# Shaping an antibody against a Kitasatospora RidA protein

An arginine in a loop of the target, a RidA family protein from Kitasatospora, meets both chains of the starting antibody Fv.

Target sequence: MTDISRISPAELHSTAGYAHITVVEAGRTAQLAGQCPLDRDEALVGEGDLFAQIDQVVANSLVALAAAGVGPDRVVRSVIYVVSDRSEVLGAAWAHLQAGPLAPAFATASTLLGVAALGYRGQLVEIDLTAALP

Starting antibody: VH: QVQLQQWGAGLLKPSETLSLTCAVYGGSFSNDLISWIRQPPGKGLEWIGEIDTSGKTSYNPSLKSRVTMSVDTSKNQFSLKVSSVTAADTAVYFCARLNTLYLGFEVWGKGTTVTVSS VL: QSVLTQPPSASGTPGQRVSISCSGSSSKFGNYTVWWYQQLPGTAPKLLIFFNNRRPSGVPDRFSGSKSGTSASLAISGLRSEDEADYYCAAWDVNRLINVFGTGTKVTVL

Predicted structure:
Amino acid sequence: MTDISRISPAELHSTAGYAHITVVEAGRTAQLAGQCPLDRDEALVGEGDLFAQIDQVVANSLVALAAAGVGPDRVVRSVIYVVSDRSEVLGAAWAHLQAGPLAPAFATASTLLGVAALGYRGQLVEIDLTAALP
Amino acid sequence: QVQLQQWGAGLLKPSETLSLTCAVYGGSFSNDLISWIRQPPGKGLEWIGEIDTSGKTSYNPSLKSRVTMSVDTSKNQFSLKVSSVTAADTAVYFCARLNTLYLGFEVWGKGTTVTVSS
Amino acid sequence: QSVLTQPPSASGTPGQRVSISCSGSSSKFGNYTVWWYQQLPGTAPKLLIFFNNRRPSGVPDRFSGSKSGTSASLAISGLRSEDEADYYCAAWDVNRLINVFGTGTKVTVL
Repeated sequence: MTDISRISPAELHSTAGYAHITVVEAGRTAQLAGQCPLDRDEALVGEGDLFAQIDQVVANSLVALAAAGVGPDRVVRSVIYVVSDRSEVLGAAWAHLQAGPLAPAFATASTLLGVAALGYRGQLVEIDLTAALP
Repeated sequence: QVQLQQWGAGLLKPSETLSLTCAVYGGSFSNDLISWIRQPPGKGLEWIGEIDTSGKTSYNPSLKSRVTMSVDTSKNQFSLKVSSVTAADTAVYFCARLNTLYLGFEVWGKGTTVTVSS
Repeated sequence: QSVLTQPPSASGTPGQRVSISCSGSSSKFGNYTVWWYQQLPGTAPKLLIFFNNRRPSGVPDRFSGSKSGTSASLAISGLRSEDEADYYCAAWDVNRLINVFGTGTKVTVL
């Protein structure tokens, strides 16, 4: 019996790895703060370098998930914010995430947004995750 | 099902302007990107550039000074112009549609052969 | 100028495994993600692999992609005569908003 179901109806478009719908049985959830490309000393990692910033956000997200006692396969909702107005930049961010160690978090219901700015100076990416706890 | 149809002039003299058109049929998404990719005889693929439905472009730096792309959204048509052609511009020219979520060229036109006389 | 280098050719007999490398010449590509395209003679390219190692619907599982460090690889297991084609890797330089194709590999089935 799985407590997480991922559904992509045939009436909806094909996706690049995410599910259209994630259904979660009632239970505890971990609500992660938006993870930023900062190291433990609050220094920006990868200034001007989107992929380096994504790598740091991924590392921070894995630490946060582990602290909640789960891995990325327990993620039920993800929101990805990228500082850009170009769809190909958003697509490159998605491709990098799908090729990396956090990839199971993006097999779930996901939202990818371009934004004008994020909260830290020089920040190009932020990722917001929700996970289902056993 | 999305399909791409291409047309344009096939034979040019040096210094002329190459002009090609790519039309999108069978559906479209407002955030689709169209790329132009060329292949000289017996050689590999070269990405020329891309344009979205709002007219935003990105060009291969080696060609940027000679390339112009445009879009007519009322006709779902995308155009490529390459000015001041030489024999080095002889190639098959493809348009291709990019799926922005997986950033892959999943739909291609059949190609248009362009020959620049020497 | 960024270049994705592939061997110019590779060959095998039916049933063998053929491997094609793709490597970047510039650290600007860093930890890049790779796509693979198959181009049969006289046709437009076809997307074969995306996100380093994923297959679109309809691509047989004898085609596989992998990436280790700055080098990517396409493998064709159980080689068939219809696999005789040109194969191109590709990547995006997202900071410059450009796509780069590899130099191409002609696969010959002996």

Residues are numbered sequentially along each chain, not by an antibody scheme. Every structure and outcome here is a model's prediction, with nothing measured in a lab. Each design alters the template, meaning the best antibody so far.

## 1. Heavy-chain N31L and L103M

What happens when CDR-H1's N31, without steady target contact, becomes leucine, and CDR-H3's L103, against target E88, G91 and A92, becomes methionine?

Predicted affinity is higher, and both swaps enter the template. M103 keeps E88 and G91, while L31 makes no lasting contact. Flexible methionine may fit the helix better, but neither swap is tested alone.

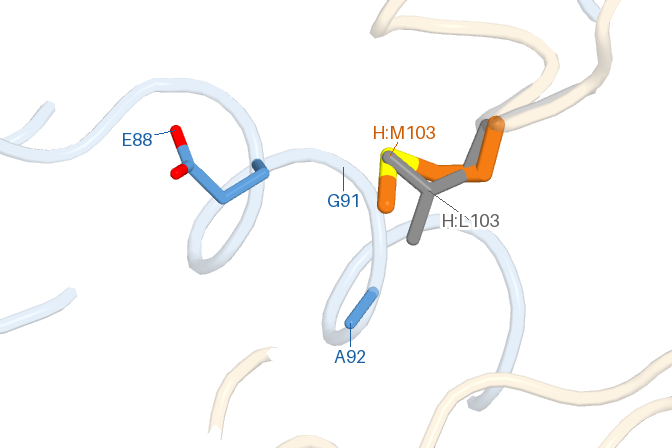
Heavy-chain L103M near target E88, G91 and A92, with the old side chain gray, the new one orange and target residues blue. Here and below, any dashes link polar atoms that lie close in one sampled model; only those that persist from model to model count as bonds in the text.

## 2. Heavy-chain T100Q

CDR-H3's T100 rests on target S87, so how does the longer glutamine fare?

It ranks worse, and the template stands. Q100 only grazes S87, although heavy-chain L101 picks up target A16 and light-chain V94 picks up target V89. A compact side chain probably fits better here.

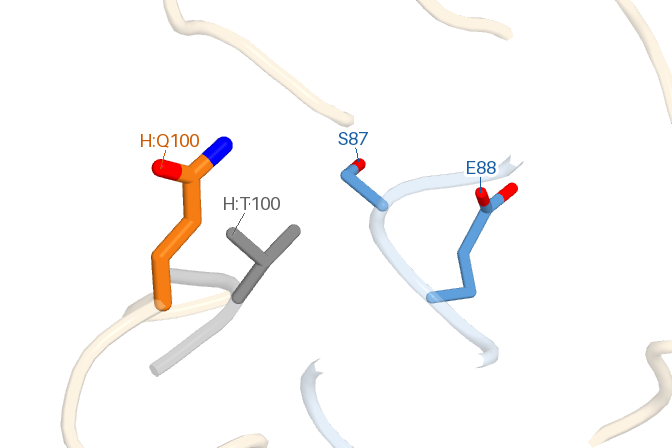
Heavy-chain T100Q beside target S87 and E88.

## 3. Heavy-chain E50A and light-chain F51V

What comes of shrinking both CDR-H2's E50, near the like-charged target E88, and CDR-L2's F51, which covers target A16, W94, A95 and Q98?

The pair is expected to reduce affinity and is dropped. A50 has no steady partner, V51 merely brushes target H96, and light-chain T33 loses target A95. Lost aromatic packing may outweigh any relief from repulsion, though the effects cannot be separated.

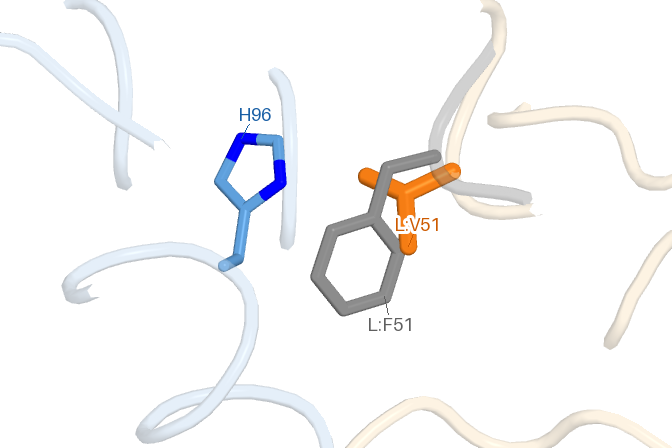
Light-chain F51V near target H96, with the old binder laid onto the new pose.

## 4. Light-chain R54Q

CDR-L2's R54 lies against target Q98, hydrogen bonding to its backbone and side chain. What does glutamine do there?

The swap is predicted to destabilize the complex, so arginine stays. Q54 hardly reaches Q98. The shorter, neutral side chain's lost bonds may be the cost here, though they need not be essential in every setting.

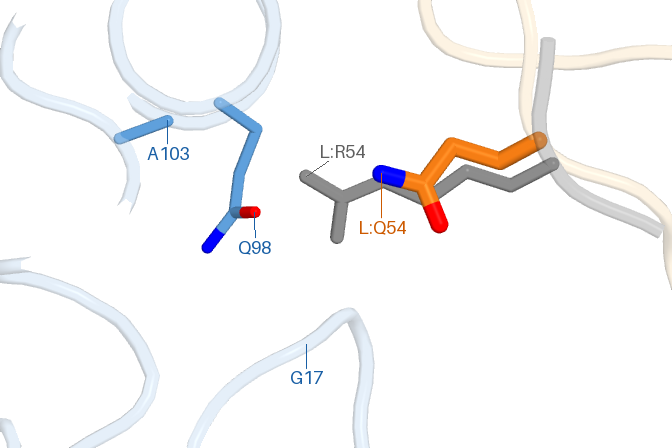
Light-chain R54Q with target G17, Q98 and A103.

## 5. Light-chain W92F

How does a smaller ring affect CDR-L3's position 92, where tryptophan has no steady target contact?

This design ranks better and becomes the template. F92 settles against target E88 and A92, and light-chain V94 gains target V89. Phenylalanine plausibly lets the loop sit closer to the helix.

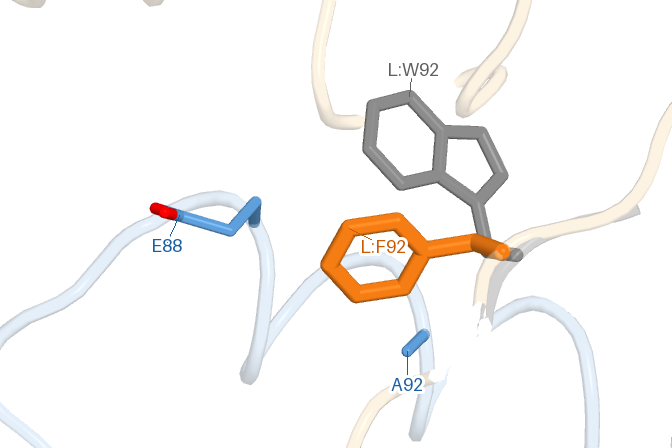
Light-chain W92F beside target E88 and A92.

## 6. Heavy-chain T100Q and L101F

In CDR-H3, T100 touches target S87, and L101 touches target T15, A16 and Y18. What if they become glutamine and phenylalanine?

Predicted affinity is lower, and neither is kept. Q100 loses S87, and F101 retains only A16. Heavy-chain Y102 loses its hydrogen bond to target T15's backbone, and light-chain T33 leaves target A95. T100Q already ranks worse alone, so phenylalanine's share is unclear.

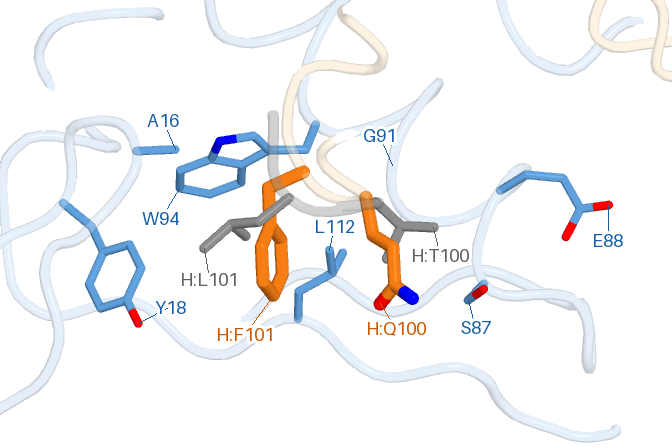
Heavy-chain L101F and T100Q among target A16, Y18, S87 and W94.

## 7. Heavy-chain L33F, L101K and Y102R, and light-chain R54S

CDR-H1's L33 touches target E88, CDR-H3's L101 and Y102 cover target T15 and A16, and CDR-L2's R54 bonds to target Q98. What follows from replacing them all?

The design ranks far worse and is discarded. K101 hydrogen bonds to target S14, as light-chain N31 does to target D49, but F33 only skims the surface, and R102 and S54 lose steady contact. Heavy-chain K56's salt bridge to target D85 also goes, along with packing at target S87 and A95. These scattered losses probably outweigh the new bonds, with no single swap clearly responsible.

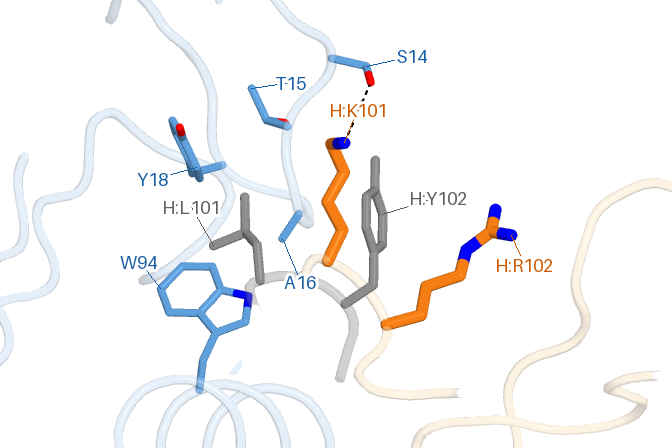
Heavy-chain L101K and Y102R near target S14, T15, A16 and Y18.

## 8. Light-chain R96L

What is the effect of removing the charge from CDR-L3's R96, which lacks a steady target partner?

Predicted affinity is about the same, and the template keeps arginine. Leucine finds no partner either, suggesting that this position contributes little.

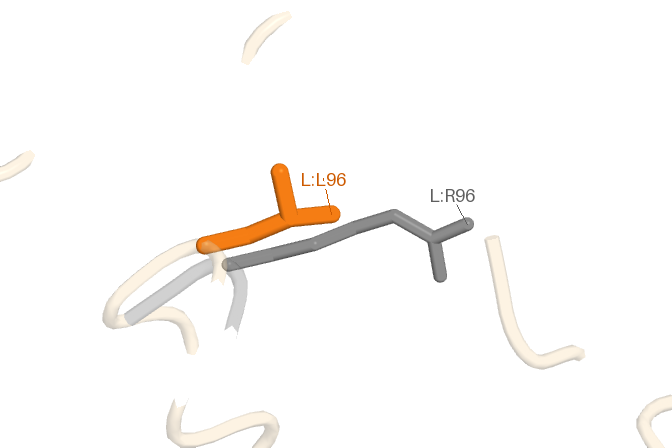
Light-chain R96L, with no target residue close enough to draw.

## 9. Light-chain G30R, F51Y, N53S and L97I

CDR-L2's F51 covers target A16, W94, A95 and Q98, and CDR-L3's L97 touches target R86, while light-chain G30 and N53 lack steady contacts. How do these swaps fare together?

They are expected to enhance affinity, and all carry forward. Y51 hydrogen bonds to W94 and keeps A95 and Q98. I97 spans target R86, E88 and V89, and heavy-chain K56 now leans on R86. R30 and S53 remain unengaged, making positions 51 and 97 the likelier contributors, though neither is isolated.

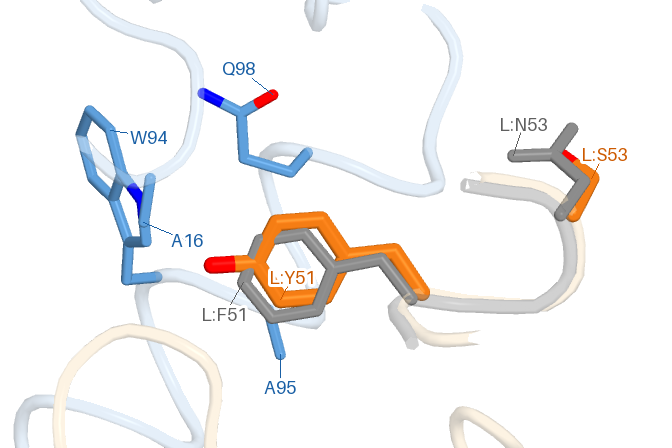
Light-chain F51Y and N53S with target A16, W94, A95 and Q98.

## 10. Light-chain V94D

CDR-L3's V94 sits among target F51, V89 and A92. What happens with aspartate?

The antibody is far less likely to bind, by the model, and valine stays. The pose is too uncertain to assign contacts. Pressing a charge into this hydrophobic patch probably strips away its water without offering a partner.

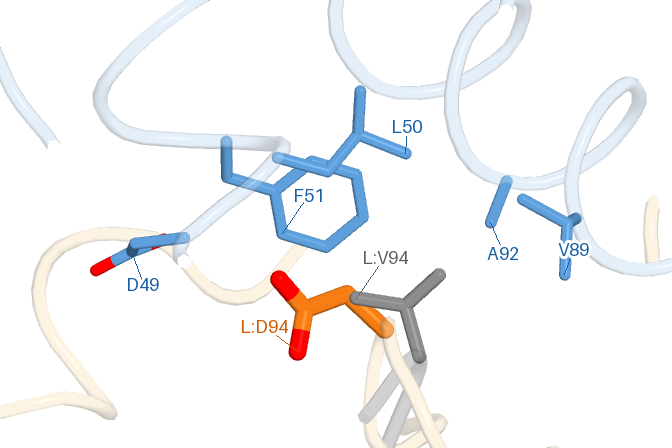
Light-chain V94D with target D49, L50, F51, V89 and A92.

## 11. Heavy-chain Y102R and light-chain N95T

What if arginine replaces CDR-H3's Y102, which bonds to target T15's backbone and touches A16, while threonine replaces CDR-L3's N95, which grazes target G48?

The design ranks about level, leaving the template unchanged. R102 only brushes A16, and T95 has no steady contact. Heavy-chain M103 gains target A92 as light-chain I97 loses target V89. The tyrosine's bond appears dispensable or compensated here.

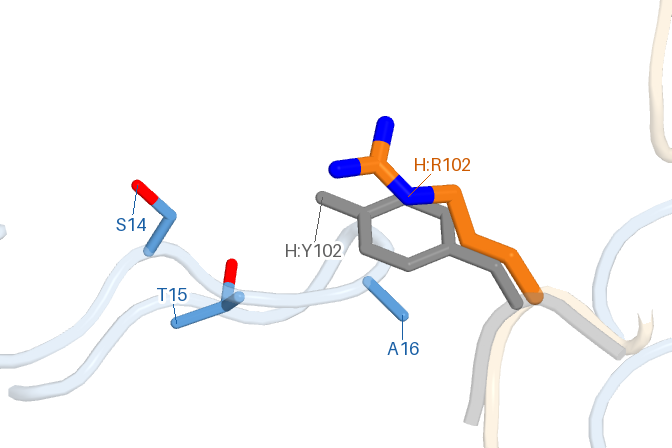
Heavy-chain Y102R near target S14, T15 and A16.

## 12. Light-chain Y51W

CDR-L2's Y51 hydrogen bonds to target W94 and rests on A95 and Q98. How does tryptophan compare?

It is predicted to stabilize the complex and joins the template. W51 gives up the bond but spreads over target A16, W94, A95 and Q98. Broad aromatic coverage seems to matter more, even though light-chain R54 loses packing against Q98 and light-chain I97 leaves target V89.

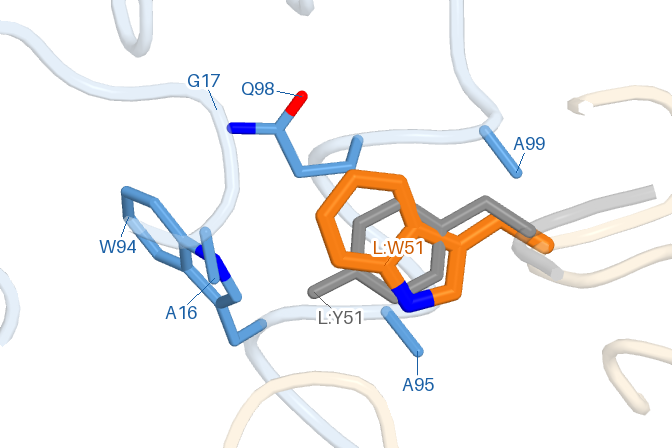
Light-chain Y51W among target A16, W94, A95 and Q98.

## 13. Light-chain Y32A and R54K

CDR-L1's Y32 lies against target F51, and CDR-L2's R54 bonds to target Q98. What do alanine and lysine change?

Predicted affinity hardly moves, so the template stands. A32 barely reaches target F51, K54 has no steady contact, and heavy-chain K56 nears the like-charged target R86. The contacts do not explain why this is tolerated when R54Q is not.

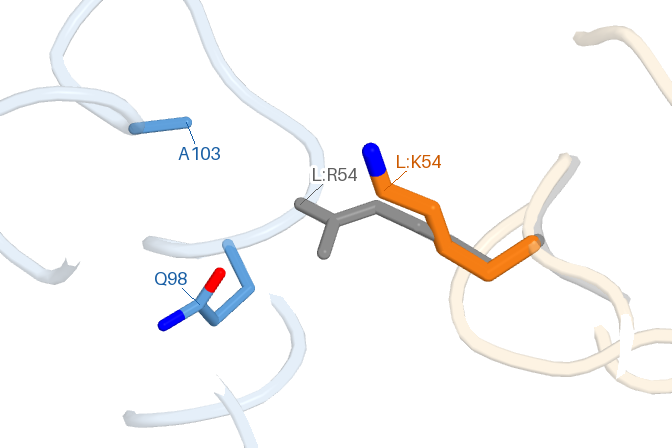
Light-chain R54K beside target Q98 and A103.

## 14. Light-chain T33L

CDR-L1's T33 lightly touches target A95, H96 and A99. What does the bulkier leucine do?

It is expected to reduce affinity and is left out. L33 presses on A95 and A99, light-chain N95 bonds to target L50's backbone, and light-chain I97 regains target V89. However, light-chain W35 loses A95, so leucine may be crowding out a useful neighbor.

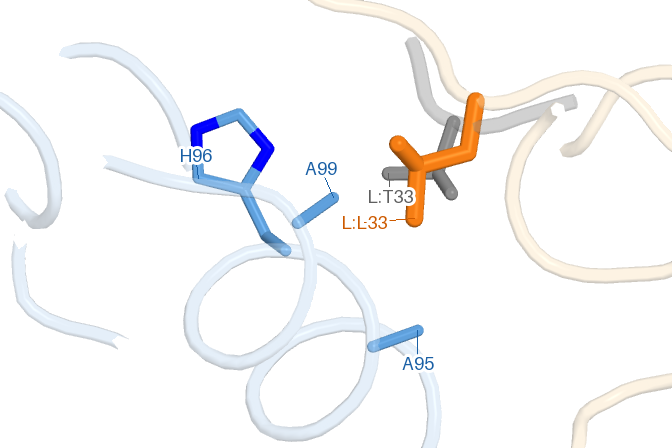
Light-chain T33L beside target A95, H96 and A99.

## 15. Heavy-chain T100R, L101E and Y102T, and light-chain Y32E

CDR-H3's T100 touches target S87, its L101 and Y102 engage the target loop around A16, and CDR-L1's Y32 meets target F51. How do more polar replacements fare?

Predicted affinity is much lower, and none is adopted. R100 hydrogen bonds to S87 and E101 to A16's backbone, but T102 and E32 scarcely touch their partners. The new bonds may not repay the lost packing and the cost of desolvating charges, though individual effects are unknown.

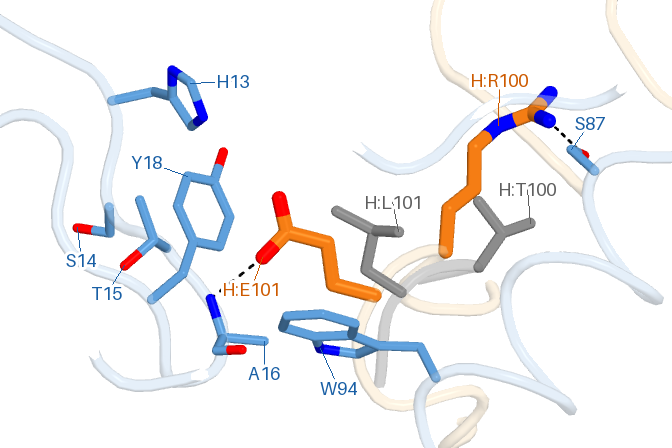
Heavy-chain L101E and T100R among target T15, A16, Y18 and S87.

## The resulting antibody

Design 12 is the best overall, ranking far better than the start with a confidently predicted interface. It carries heavy-chain N31L and L103M, and light-chain G30R, F51W, N53S, W92F and L97I.

Final sequence: VH: QVQLQQWGAGLLKPSETLSLTCAVYGGSFSLDLISWIRQPPGKGLEWIGEIDTSGKTSYNPSLKSRVTMSVDTSKNQFSLKVSSVTAADTAVYFCARLNTLYMGFEVWGKGTTVTVSS VL: QSVLTQPPSASGTPGQRVSISCSGSSSKFRNYTVWWYQQLPGTAPKLLIFWNSRRPSGVPDRFSGSKSGTSASLAISGLRSEDEADYYCAAFDVNRIINVFGTGTKVTVL

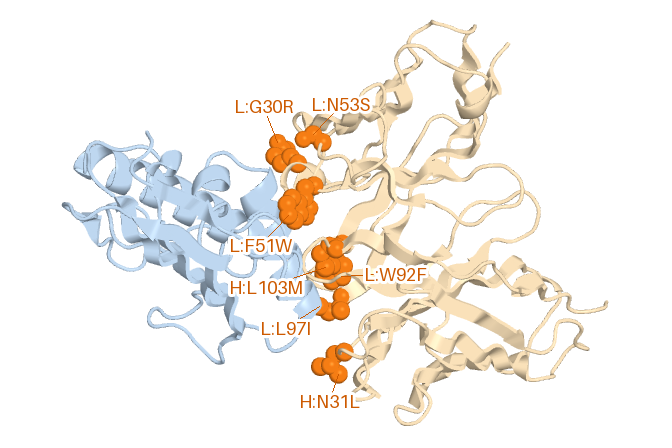
The whole final complex, with the target pale blue, the binder pale orange and side chains that differ from the start as orange spheres.

## What does this target want from a binder?

The predictions favor nonpolar side chains sized to their sites. The clearest cases are light-chain W51, a broad ring against target W94 and A95; light-chain F92, a smaller ring against target E88 and A92; and light-chain V94, compact and uncharged among target F51, V89 and A92.

They also favor a short heavy-chain T100 at target S87. In the best model, heavy-chain L101 covers target A16, heavy-chain M103 and light-chain I97 flank target E88, and heavy-chain E50, K56 and T57 surround target R86, although none of these is tested alone. At target Q98, light-chain R54 ranks above glutamine, while lysine is tolerated alongside light-chain Y32A.

The predictions argue against aspartate at light-chain 94, leucine at light-chain 33, glutamine at heavy-chain 100, and combinations that load CDR-H3 with charges. New hydrogen bonds appear in several designs that rank worse, so preserving close packing looks like the safer priority.